Mutating a minibinder against a ribosomal protein acetyltransferase

The site on the [ribosomal protein uS5]-alanine N-acetyltransferase from Pseudomonadota poses a problem of mixed chemistry. Leucines and aromatic rings lie among charged and polar side chains, spread over helices, strands and loops. A binder has to cover the greasy parts while finding partners for any polar groups it takes out of water. Here a 64-residue helical minibinder is mutated against that surface, and each mutant is compared with the best design so far. All structures and outcomes are computed predictions, and none comes from an assay.

Target sequence: MNKDVIATARLQLRVLMPEHAAMLQEYLLTNRSHLAPWEPVRDEEFFSLEKCEERLLASSRLIDAGLAVHFAVCMDEKMIGICNFSNIVRGVFHACHLGYAIAEKQQGQGYMQEAVRAGIGHMFQQQGLHRVMANYVPENLRSAALLERLGFEKEGYAKSYLKINGVWRDHILTALVNVDN

Starting binder sequence: MSALEIFIDRYINSDNKEELKLLIDQIIDEGFSRKEAEEVLKRMKNEESAKFFEDALEEYYEGR

In the starting model, the binder's N-terminus and first helix lie against target residues L67, N87, H97, Y161 and L162. Its second helix runs along the target helix bearing R55, A58, S59, R61 and L62, while its fourth helix reaches the target's K51 and E54. Mutations always refer to the binder.

L22M, placed in the starting design, shifts predicted binding very unfavorably. L22, in the second helix, rests against the target's L67, whereas the mutant has no reliable docked arrangement. Methionine is also hydrophobic, but it is longer and more flexible, so this contact may depend on the compact, branched shape of leucine.

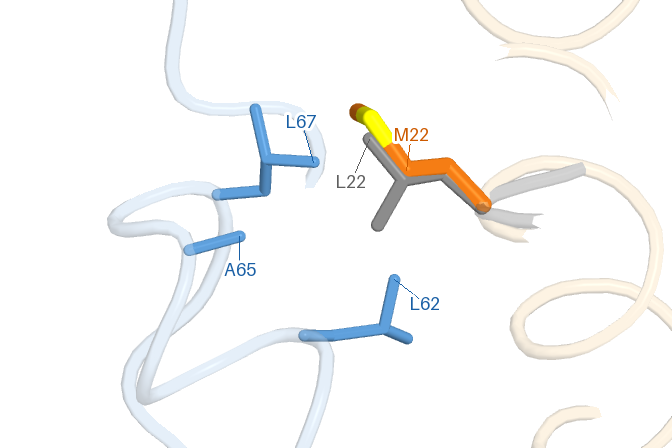
L22M laid onto the earlier pose near target L62, A65 and L67, with the old side chain gray, the new one orange and target residues blue. Here and below, any dashes link polar atoms that lie close in one sampled model; the text goes by what most predictions agree on, which may be fewer bonds.

E30A greatly destabilizes the modelled complex. E30, at the end of the second helix, makes a backbone hydrogen bond to the target's R42, and with alanine there the binder cannot be placed with confidence. Alanine has the same backbone groups, so the contacts do not explain the loss. The negative charge might matter near that arginine, or within the binder itself.

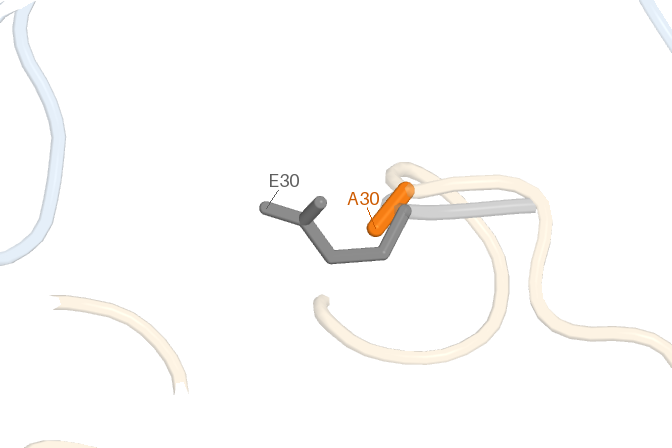
E30A laid onto the earlier pose, with no target residue near enough to draw.

For I6L with E30S, the verdict is much reduced predicted binding. I6, in the first helix, only grazes the target's N87 and H97, and the mutant yields no dependable pose. The mutations cannot be separated, but the result agrees with E30A in suggesting that a small neutral residue is a poor substitute for this glutamate.

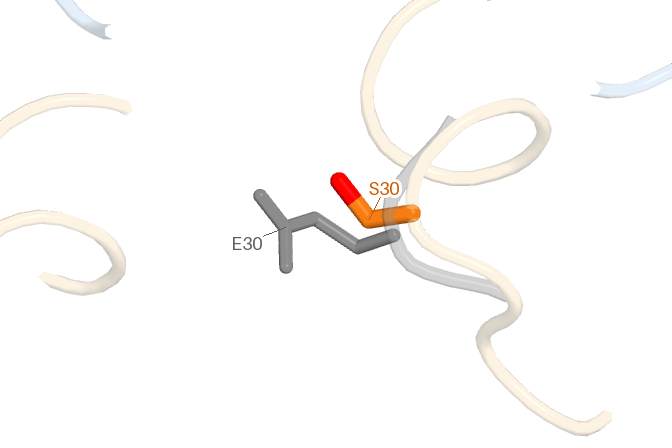
E30S laid onto the earlier pose, where no target residue lies within drawing range.

D25I with G31I moves computed binding sharply in the unfavorable direction, leaving the docking uncertain. D25, in the second helix, lies against the target's A58, R61 and L62 and forms a salt bridge with R61, which isoleucine cannot do. G31 bonds through its backbone to the target's R42 from a loop, where a branched side chain could restrict the turn. Either change might be responsible.

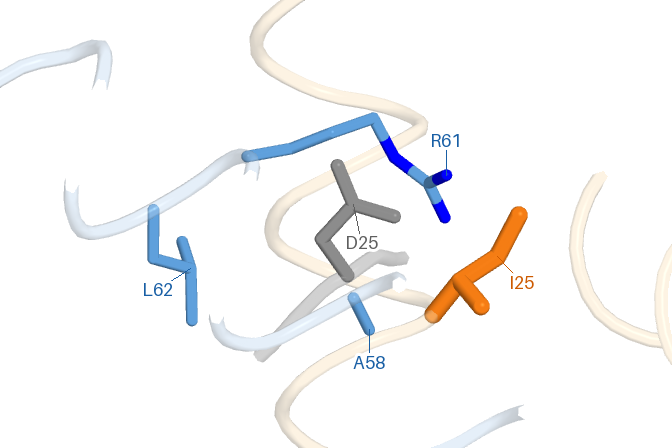
D25I laid onto the earlier pose beside target A58, R61 and L62.

A3G with Y11F stabilizes the predicted complex, and this becomes the best design so far. Near the N-terminus, A3 leans on the target's H97 and makes a backbone hydrogen bond to N87, whereas G3 makes its backbone bond to H97. Glycine's flexibility may let the chain settle differently on these strands. Position 11, in the first helix, just brushes the target's L67 with either ring, although shedding the hydroxyl could suit a leucine neighbor. Neither mutation can take sole credit.

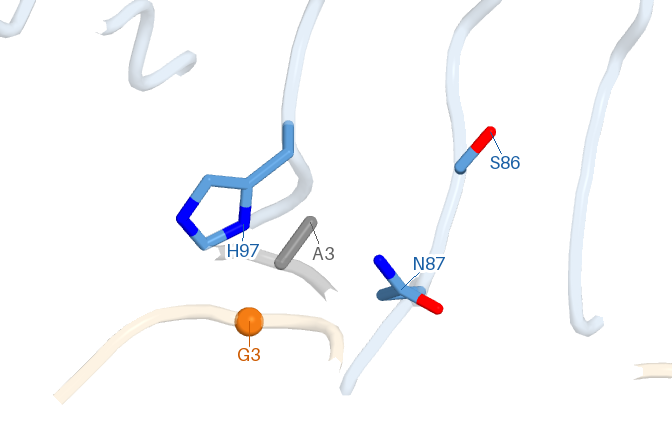
A3G with target S86, N87 and H97.

The verdict on F7L with Y60R is a large fall in predicted binding. F7, in the first helix, covers the target's L67 and N87, but the smaller leucine keeps no lasting contact. Y60, in the fourth helix, lies along the target's K51 and E54 and makes a backbone hydrogen bond to K51. The pose shifts in the mutant, leaving R60 near the like charge of the target's R61 and breaking the bond from G3 to H97. New packing by the binder's M1, Q26 and I28 apparently cannot compensate.

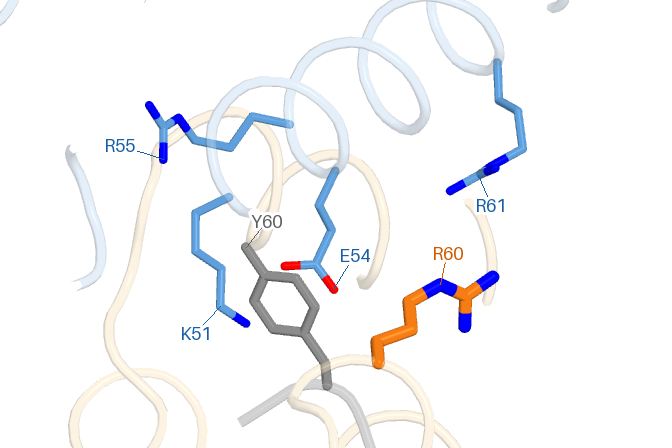
Y60R with target K51, E54, R55 and R61.

S2H with L22F, introduced into the best design so far, shifts modelled binding strongly for the worse, and no convincing pose emerges. S2 sits against the target's Y161 and bonds to it through the backbone, while L22 now touches both A65 and L67. Each mutation puts a ring where a smaller side chain fits, so crowding is plausible at either site. As with L22M, keeping position 22 hydrophobic does not ensure a good outcome.

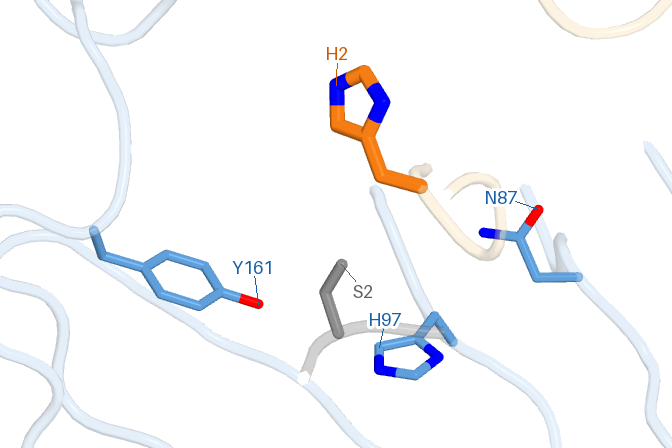
S2H laid onto the earlier pose near target N87, H97 and Y161.

G3A with Y60L greatly destabilizes the computed complex. The restored alanine rests on the target's H97 but lacks glycine's backbone hydrogen bond to it. L60 hardly reaches K51 and E54, which the tyrosine covers, though the binder's I28 picks up contact with E54. Both replacements of Y60 fare badly, hinting that its long ring is useful, but each comes with a second mutation.

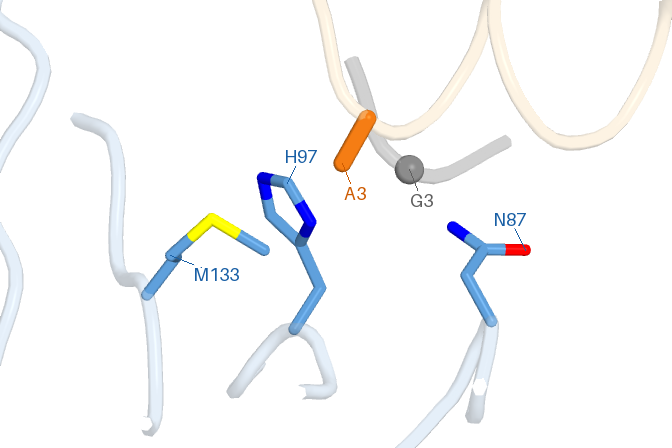
G3A with target N87, H97 and M133.

For L4I with R10W, the verdict is reduced predicted binding. Both lie in the first helix, and position 4 only skims the target's N87 before and after. R10 is in marginal contact with the target's L67 and I88 at this stage, while W10 packs against V89. The added hydrophobic contact does not yield a better design, perhaps because the arginine's charge is useful or because isoleucine suits the start of the helix less well.

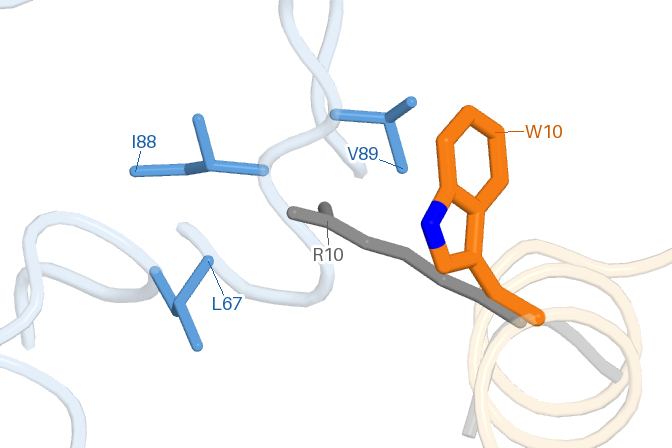
R10W with target L67, I88 and V89.

G31E shifts predicted binding unfavorably. G31 now makes only glancing contact with the target's R42, F46 and R55, whereas glutamate forms a salt bridge with R42 and lies against F46. Elsewhere, the binder's I6 gains contact with V89, and D29 with S59 and H70. However, the backbone hydrogen bonds from S2 to Y161 and from E30 to R42 disappear, as does the packing of F7 on N87. An attractive local charge pair seems to be outweighed by disturbance across the interface.

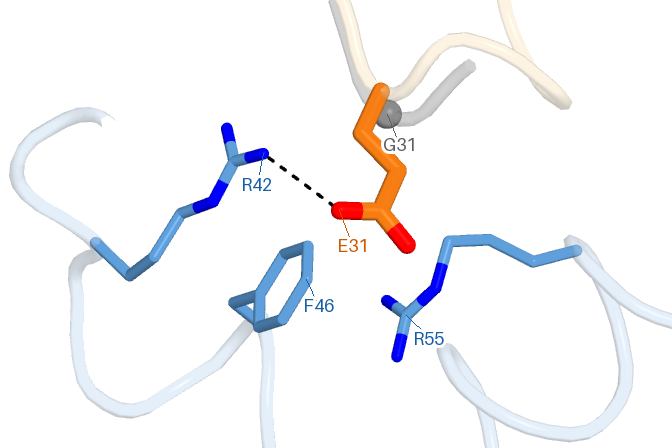
G31E with target R42, F46 and R55.

R10F with Q26D severely destabilizes the modelled complex, which no longer has a trustworthy pose. R10 again gives up its slight contact with the target's L67 and I88 and is replaced by an aromatic residue. Q26, in the second helix, hydrogen bonds to the target's N87. Aspartate is shorter and adds charge beside the binder's D25, D29 and E30, so lost reach or repulsion could contribute.

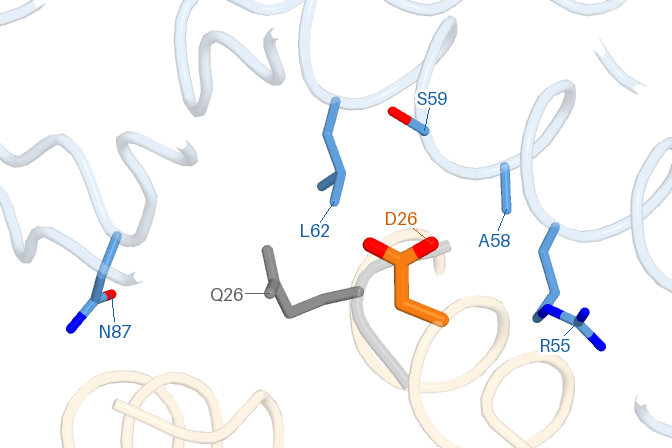
Q26D with target R55, A58, S59, L62 and N87.

The verdict on I6E with E38L is greatly reduced predicted binding, with no clear docking. I6 is only lightly in touch with the target's V89, and E38, in the third helix, has no persistent target contact. These contacts explain little, and the loss cannot be assigned to either mutation.

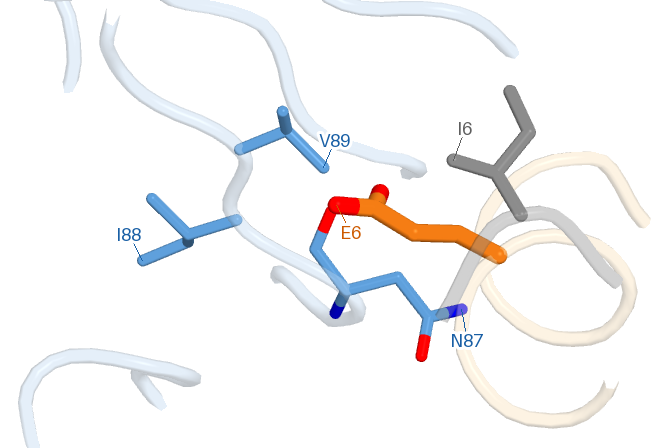
I6E laid onto the earlier pose near target N87, I88 and V89.

D29F, placed in the best design so far, shifts computed binding very favorably and is carried forward. D29, in the second helix, sits against the target's S59 and L62, and its starting hydrogen bond to H70 is by now absent. F29 keeps both contacts and extends to H70. The likely benefit is that a ring fills this space without the cost of stripping water from a carboxylate. Because the mutation comes alone, the gain belongs to it.

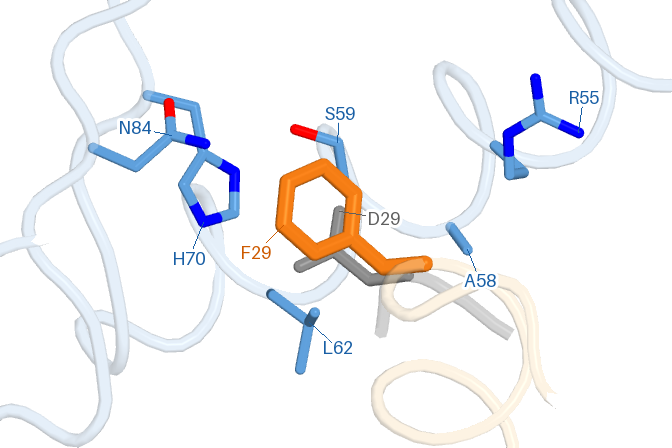
D29F with target R55, A58, S59, L62, H70 and N84.

I6E with Q26R stabilizes the predicted complex, and both are kept. Where I6 grazes the target's N87 and H97, E6 lies against H97 and hydrogen bonds to Y161. R26 packs against L62, which Q26 now scarcely reaches, probably using the hydrocarbon part of its long side chain. The binder's M1 also gains contact with L162, S2 a hydrogen bond to S86, and F7 contact with L62, while Y60 loses its packing on K51. I6E also appears in the poorly scoring pair with E38L, so its value may depend on its partner or on F29, or R26 may supply the gain.

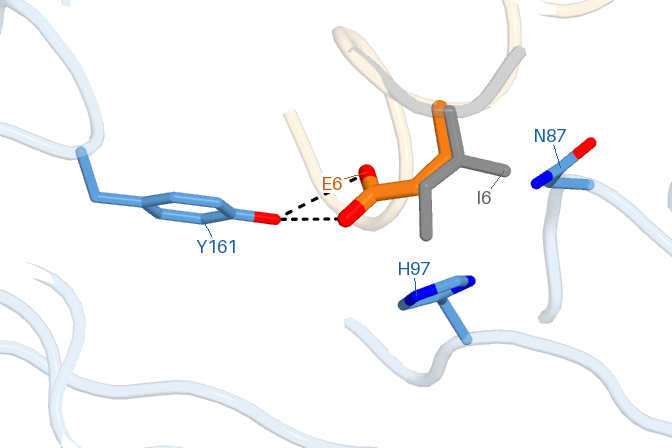
I6E with target N87, H97 and Y161.

For D25S with F29P, the verdict is a steep drop in predicted binding, and the pose becomes unreliable. Serine cannot maintain the salt bridge from D25 to the target's R61. Proline removes the ring that covers S59 and H70 and, lacking a backbone amide hydrogen, probably distorts the second helix as well.

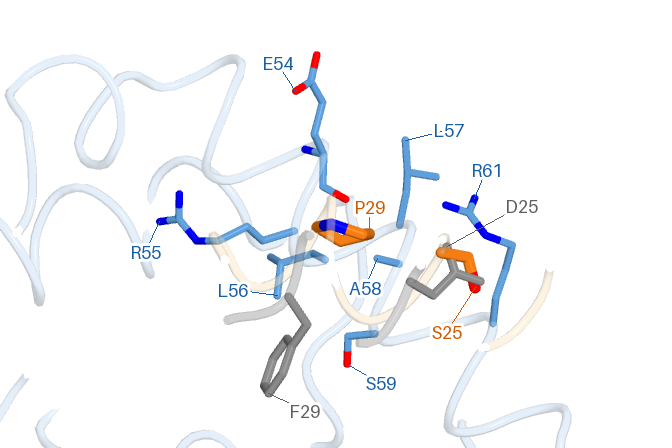
D25S and F29P laid onto the earlier pose beside target E54, R55, L56, L57, A58, S59 and R61.

The best design overall carries A3G, I6E, Y11F, Q26R and D29F. It is predicted to bind far better than the start, and its interface is modelled with confidence.

Final binder sequence: MSGLEEFIDRFINSDNKEELKLLIDRIIFEGFSRKEAEEVLKRMKNEESAKFFEDALEEYYEGR

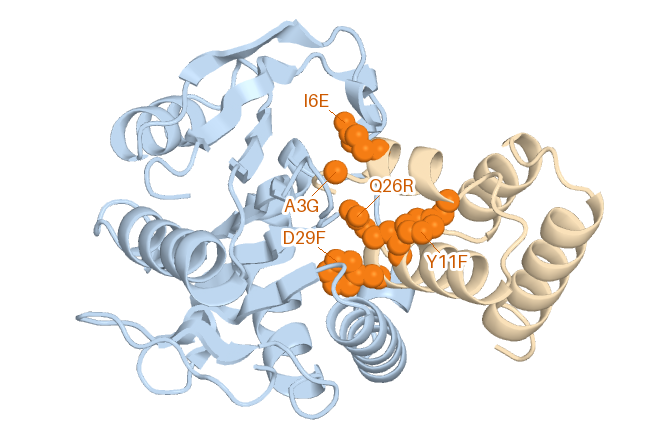
The whole final complex, with the target pale blue, the binder pale orange and side chains that differ from the start as orange spheres.

Against this target, the predictions favor a hydrophobic center with well-matched polar groups around it. The clearest preference is for phenylalanine at binder position 29, over the target's S59 and H70. Beside it, the binder's F7, F11, L22 and R26 cover the target's L62, A65 and L67, and I28 lies on R55 and A58. Single mutations also support keeping leucine at 22, glutamate at 30 and glycine at 31.

The remaining preferences rest on paired mutations and are less certain. They favor a small serine at 2 bonding to the target's S86, a flexible glycine at 3, glutamate at 6 reaching Y161, arginine at 10 bonding to N87 and the I88 backbone, aspartate at 25 opposite R61, and tyrosine at 60 against E54. The predictions argue against proline in the second helix, positive charge near the target's R61, and new contacts that come at the expense of existing backbone hydrogen bonds.